# Fitting a minibinder to a DUF371 protein

The binder covers a largely hydrophobic patch of β-strands on its target, a DUF371 domain-containing protein from the TACK group, along with neighbouring loops and part of a terminal helix. All structures and effects here come from a prediction model, so real binding may differ.

Target sequence: MIVYEEVEAHGHPNIQAKHRTTIEITKDEEVTLRGDCIIGVKANKSVYDLSDSFKNSLKTDYSILVIVLETNNYREIILAQGSCNLVLGDNRRIIIRKSNYIEPATIGIKANKAAHDLDRKLVKELKDPGTILKIKLYVINSLELDKLVEFYT

Starting binder, 92 residues: MSDEEIYEKLDKKKLTPKELKKLVKKIAEKLVKAAKKGDKKRAKKFFEFRFKRLKKIAKKYQGKPEKGDEFDKILQSVNDDLKKIIDEAKKK

Predicted structure:
């Protein structure tokens, strides 16, 4: 079963996207020098705002989280895992990690990409506060097969 | 047929649509049965296969945004076919 959420955020001049293990989207407007994982600000949703159906699907071991990041000219696709240990309680942020570290904002672990892995052309667009970042989130549960049938048919 | 044999055949990409559907049904039946018993080993192996395949698919859809939502449609359509196969397997 695939469960979907969409989040919209904005660029900011201080977005660096240099963090080696983490991606963060935040409702906050501020980006400090220590926020090198932040890729979007003024988000219209945090983890708190995600539906119960989406959260319950993420709280399943071996579920797959697909993250699609889009700006006007660029698209980046990131894969991560859900976990039965996710907390999903934060009301300001959304975080994806390459590690298995979990905090209340974490929605995905063991991701194949973090902020530093993003296309630098996409990151350059994110430095413009007028840029809209669309974040599409899909959860594929562990009991559901992949789209192998679609791939070969 | 063993799980390993099923996954090896699925990875080869030389299957007819009929053969593919048959193998997918076998995996679904095994996963439903394992899930009912709390067997995490089959789920982990299936996860690893799915993650690898999705990574290959995602690579094709990097870069510039498309006018259509082809990737979105691919992900959403999987669920409908899979749901039908899993529901059929649960009746056994």
């Amino acid at each position: 079963m695939i469960v979907y959420e969409e989040v919209e955020a904005h660029g900011h001049p201080n977005i660096q996207a240099k963090h080696r293990t983490t991606i963060e989207i935040t409702k906050d407007e501020e980006v400090t020098l220590r926020g090198d994982c932040i890729i979007g600000v003024k988000a219209n949703k945090s983890v708190y705002d995600l539906s119960d159906s989406f959260k319950n699907s993420l709280k399943t071991d071996y579920s797959i989280l697909v993250i699609v990041l889009e700006t006007n000219n660029y698209r980046e696709i990131i894969l991560a895992q859900g976990s039965c240990n996710l907390v999903l309680g934060d009301n300001r942020r959304i975080i994806i990690r390459k590690s298995n570290y979990i905090e209340p904002a974490t929605i995905g672990i063991k991701a194949n990409k973090a902020a530093h892995d993003l296309d630098r052309k996409l990151v350059k667009e994110l430095k413009d506060p007028g840029t809209i970042l669309k974040i599409k989130l899909y959860v594929i549960n562990s009991l559901e097969l992949d789209k192998l049938v679609e791939f070969y048919t | 047929m063993s799980d390993e044999e099923i996954y090896e055949k699925l990875d080869k990409k030389k299957l007819t649509p009929k053969e593919l559907k048959k193998l997918v049904k076998k995996i679904a039946e095994k996963l439903v049965k394992a899930a009912k018993k709390g067997d995490k080993k089959r789920a982990k192996k299936f996860f690893e296969f799915r993650f690898k395949r999705l990574k290959k698919i995602a690579k094709k859809y990097q870069g510039k945004p498309e006018k259509g939502d082809e990737f979105d449609k691919i992900l959403q359509s999987v669920n409908d076919d899979l749901k039908k196969i899993i529901d059929e397997a649960k009746k056994k």

The binder's third and fourth helices lie on the strands, and the loop between them runs along the target's N73 to I77. Each variant is made from, and compared with, the best design so far, called the template. Substitutions always refer to the binder.

## The connecting loop and its flanking helices

Variant 1. Binder P65 rests against the target's loop residues N73 and Y74. What does P65L do?

Result: Predicted binding is weaker, and the template stays. Leucine also reaches target E70 and R75 and makes a backbone hydrogen bond with N73. However, the pose shifts, and binder Q62 loses its hydrogen bond to the backbone of target I77. Proline restricts backbone motion, which may help keep this loop aligned.

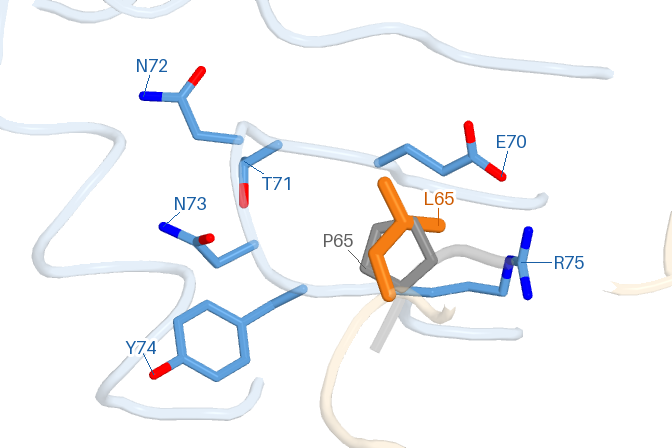
P65L beside target E70 to R75, with the old side chain gray, the new one orange and target residues blue. Only one of the repeated predictions is pictured each time, with dashes for its possible hydrogen bonds; a bond that most other predictions lack is treated as absent in the text.

Variant 2. What if P65L, at the same site beside target N73 and Y74, is combined with I74E, which replaces a helix 4 residue with no steady target contact?

Result: Predicted binding is about unchanged, and neither substitution is kept. Leucine makes the same contacts as before, and binder E74 finds no steady partner. I74E seems to offset the cost of P65L, though the contacts do not show how.

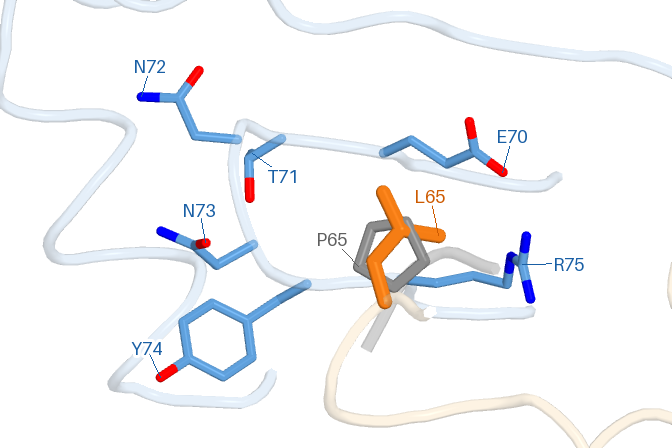
P65L beside target E70 to R75.

Variant 3. Neither binder F46, in helix 3, nor L82, in helix 4, touches the target steadily. How does F46K with L82I fare?

Result: The pair is predicted to destabilize the complex severely and is discarded. The model cannot place the binder reliably. A charge replacing an aromatic ring, or a β-branched residue in a helix, might disturb the binder's own fold, but neither can be singled out.

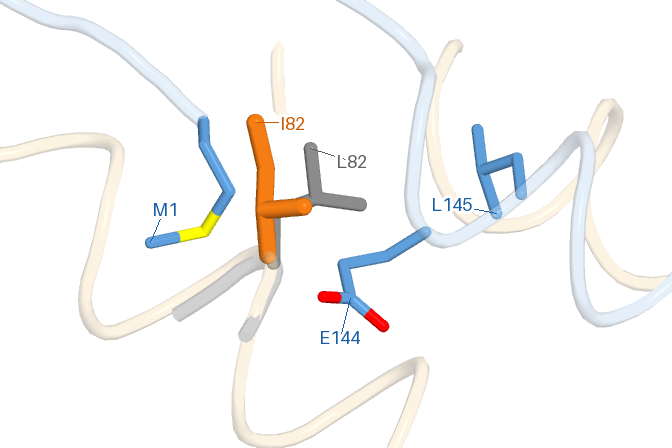
L82I with target M1, E144 and L145.

## The strand face and its rim

Variant 4. Binder D72, in helix 4, lies against target Y138 and hydrogen-bonds to it. What happens when D72E lengthens it by one carbon?

Result: The modelled interaction gets stronger, and this becomes the template. Glutamate still lies against Y138, without the hydrogen bond. Binder Q76 now meets target I2 and binder F51 meets target Q81, while binder N79 leaves target M1. Glutamate suits helices better than aspartate, and its extra length may let helix 4 settle more comfortably.

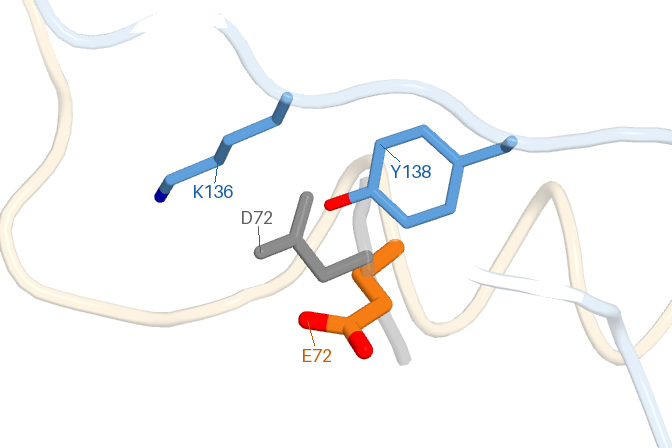
D72E with target K136 and Y138.

Variant 5. In helix 3, binder K40 only grazes target T153, and in helix 4, V78 grazes target I140. What comes of K40R with V78L?

Result: The pair is predicted to be harmless but no improvement, so it is not kept. Arginine forms a salt bridge with target D146 and leans on V149, while leucine has no steady contact. An exposed salt bridge may be worth little because water competes for both charges, or the two substitutions may cancel.

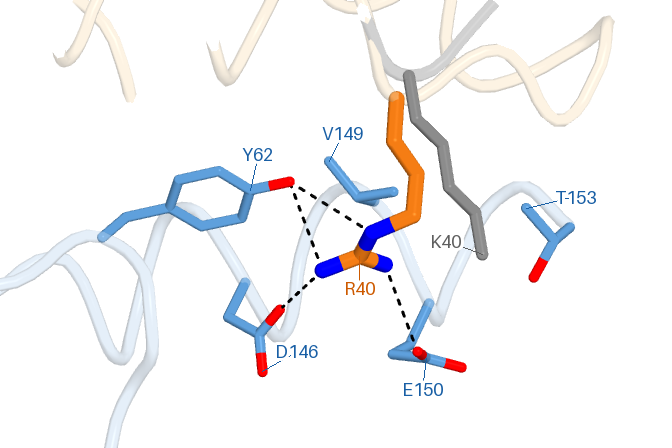
K40R with target Y62, D146, V149, E150 and T153.

Variant 6. Binder F71, in helix 4, sits on the target's strand residues V66, V68 and I77. What is the effect of F71S?

Result: Predicted binding is much weaker, so F71 stays. Serine loses all these contacts and only brushes target Y138. The phenyl ring probably shields this hydrophobic cluster from water, which a small polar side chain cannot do.

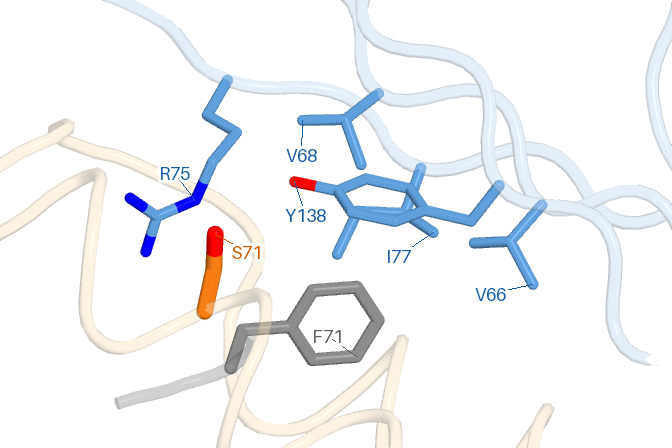
F71S with target V66, V68, R75, I77 and Y138.

Variant 7. Binder L54, in helix 3, touches target I64, L79 and I140, while binder N79, in helix 4, touches target I2. How does the complex respond to L54V with N79Q?

Result: Together they are predicted to strengthen binding, and both join E72 in the template. Valine gives up I64 but keeps L79 and I140. Glutamine lies on target I140 and hydrogen-bonds to the backbone of N141, and binder V78 now rests on I140 too. A smaller residue in one helix and a longer one in the other may fit better around I140, though their separate contributions are unknown.

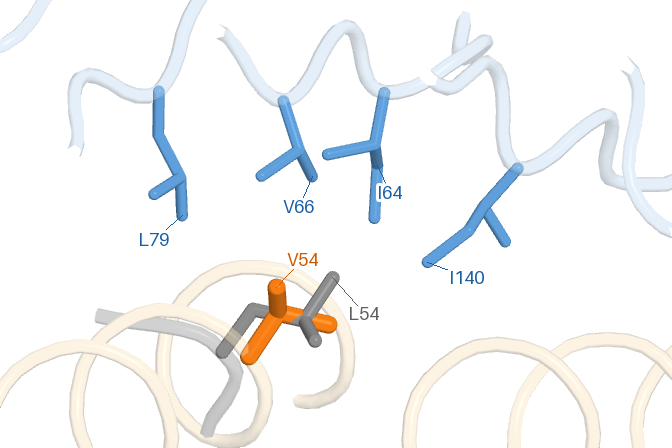
L54V with target I64, V66, L79 and I140.

## The target's terminal helix and the loop edge

Variant 8. Binder K36, in helix 2, lies against Y152 in the target's terminal helix. What does reversing its charge with K36E do?

Result: This substitution is predicted to be harmful and is dropped. Glutamate still touches Y152, but binder A35 loses target V149. Lysine's long, positively tipped chain may be the better partner for an aromatic ring.

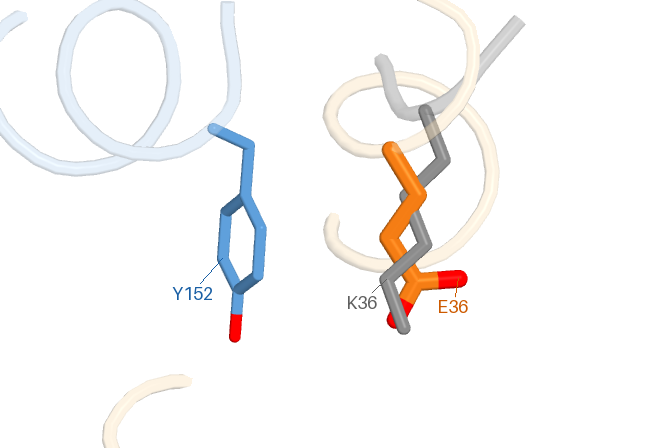
K36E with target Y152.

Variant 9. In the current template, binder P65 touches target E70 as well as N73 and Y74. How does P65L fare in this setting?

Result: The modelled interaction gets much weaker, and proline stays. Leucine again reaches target R75 and bonds to the N73 backbone, but neighbouring binder E66 loses its packing and salt bridge with R75. Binder V32 also leaves target Y152. The new contacts apparently fail to make up for those disturbed.

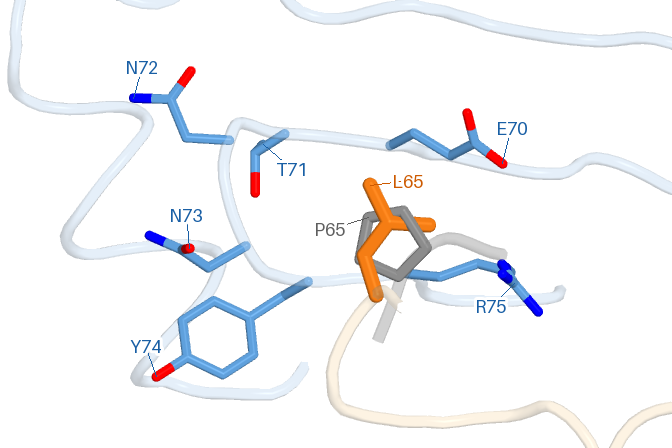
P65L beside target E70 to R75.

Variant 10. What if P65E puts an acidic residue in place of the proline that touches target E70, N73 and Y74?

Result: P65E is predicted to weaken binding and is not kept. Glutamate loses those contacts and merely skims target R75, and the salt bridge from binder E66 to R75 disappears again. That two such different replacements break it suggests that proline helps position its neighbour.

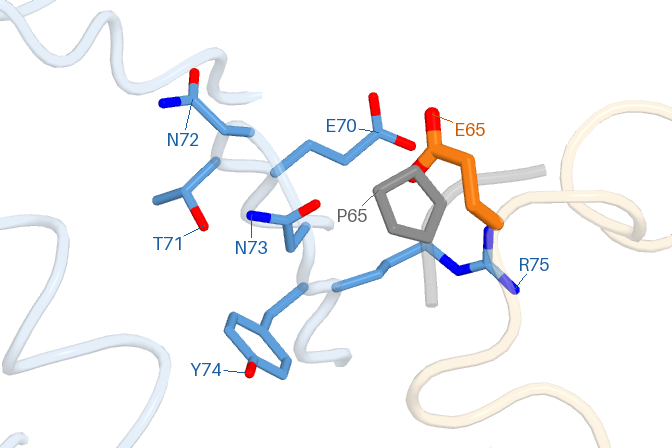
P65E beside target E70 to R75.

## Helices 2 and 3 and the adjoining loop

Variant 11. Binder F51, in helix 3, covers target I64, L79, A80 and Q81. What follows when F51Y adds a hydroxyl?

Result: Predicted binding hardly changes, and the template keeps F51. Tyrosine holds I64 and L79 but loses A80 and Q81. The ring's contact with the two large hydrophobic residues may be what counts.

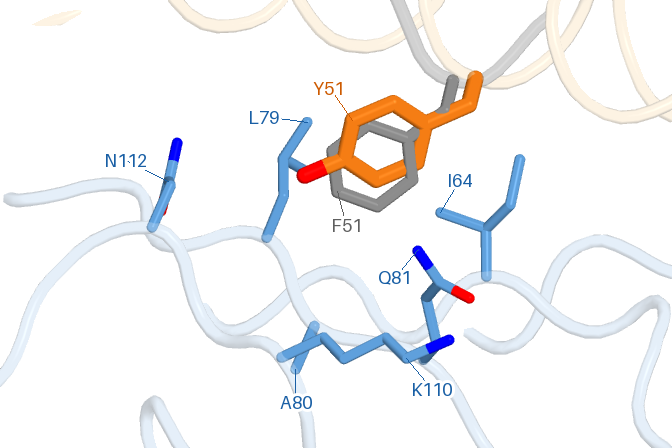
F51Y with target I64, L79, A80, Q81, K110 and N112.

Variant 12. What does K36N, a short neutral replacement, do to the binder lysine lying against target Y152?

Result: It is predicted to destabilize the complex, so lysine remains. Asparagine still touches Y152, while binder A35 loses target V149 and binder E66 no longer lies against target R75. Since a neutral and an acidic residue both do worse, lysine's length, its positive charge or both probably matter.

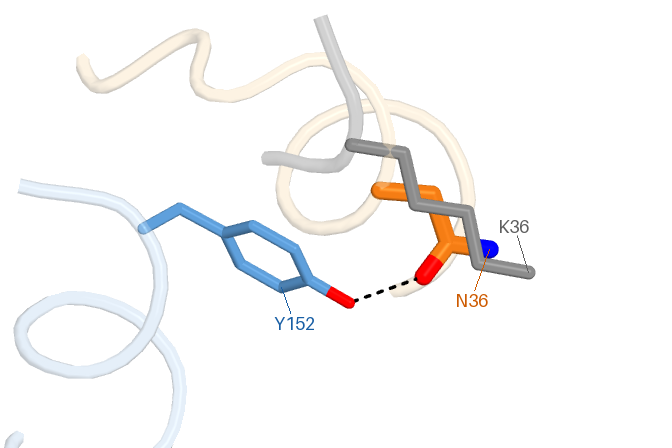
K36N with target Y152.

Variant 13. Binder D11, in helix 1, has no steady target contact, and R50, in helix 3, just brushes target I64. What does D11N with R50L do?

Result: The pair is predicted to be neither helpful nor harmful, and the template is unchanged. Leucine settles on I64, while binder N11 has no steady partner. Binder F47 and F51 already cover I64, so more hydrophobic contact may add little.

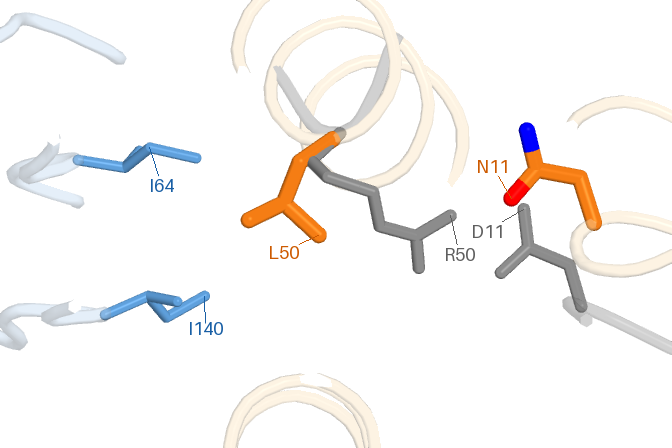
R50L with target I64 and I140, in the variant that also carries D11N.

Variant 14. Binder R50 again starts at the fringe of target I64, and K83, in helix 4, has no steady target contact. How does R50L with K83Q compare?

Result: The modelled interaction stays about as strong, and neither is carried forward. Leucine again rests on I64, and glutamine makes only glancing contact with target E144. With either partner, R50L brings no evident gain.

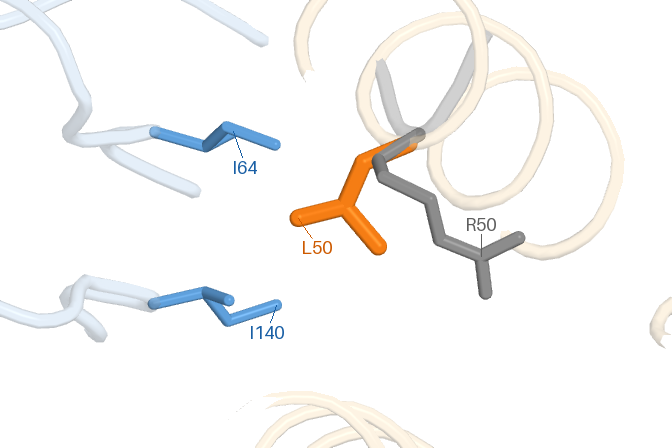
R50L with target I64 and I140.

Variant 15. Binder Q62, in the connecting loop, lies against target E76 and hydrogen-bonds to E76, K113 and the backbones of R75 and I77. What is the effect of Q62R?

Result: Predicted binding is far weaker, and glutamine stays. Arginine forms a salt bridge with target E76 and reaches D119, but the bonds to K113 and the backbone vanish, and binder V54 loses target L79. Glutamine's amide can both donate and accept hydrogen bonds. Arginine's side chain only donates and is longer, so it probably cannot reproduce that network.

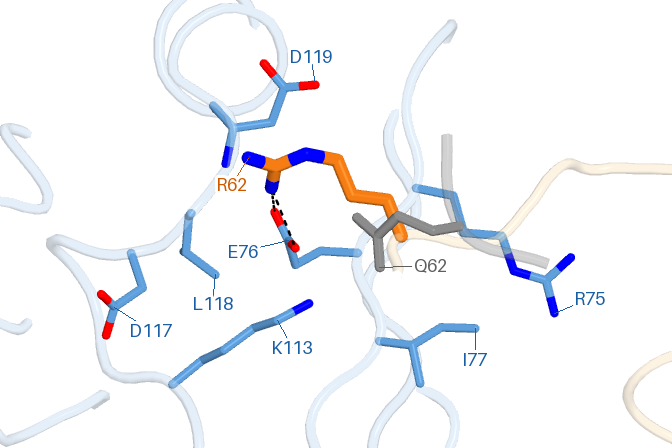
Q62R with target R75, E76, I77, K113, D117, L118 and D119.

## What this target wants from a binder

The best design is variant 7, carrying L54V, D72E and N79Q. Its predicted binding is much stronger than that of the starting binder, and its interface is modelled with confidence.

Final sequence: MSDEEIYEKLDKKKLTPKELKKLVKKIAEKLVKAAKKGDKKRAKKFFEFRFKRVKKIAKKYQGKPEKGDEFEKILQSVQDDLKKIIDEAKKK

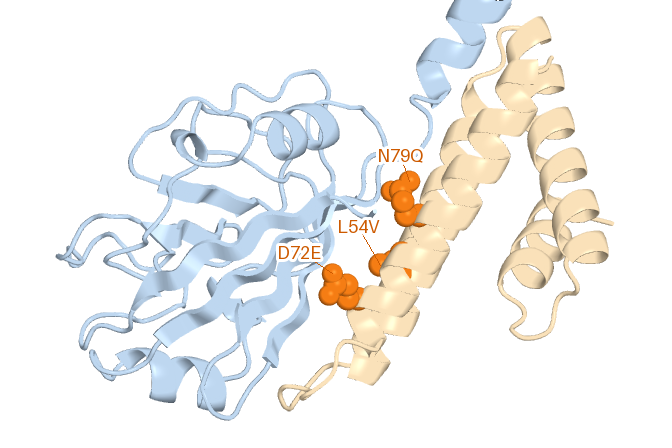
The whole final complex, with the target pale blue, the binder pale orange and side chains that differ from the start as orange spheres.

The predictions favor hydrophobic cover for the target's strands, especially a large side chain like binder F71 over target V66, V68 and I77. At binder position 51, either phenylalanine or tyrosine serves against target I64 and L79. They prefer binder E72 beside target Y138, and the pairing of binder V54 and Q79 around target I140.

In the binder's loop, they favor Q62 for its hydrogen bonds and P65 beside the E66 salt bridge to target R75. Against target Y152, they prefer lysine at binder position 36.

The predictions argue against a small polar residue at binder position 71, arginine at 62, glutamate or asparagine at 36, leucine or glutamate alone at 65, and F46K combined with L82I. New contacts at the rim, as with R40 or L50, bring no predicted gain in the combinations tried.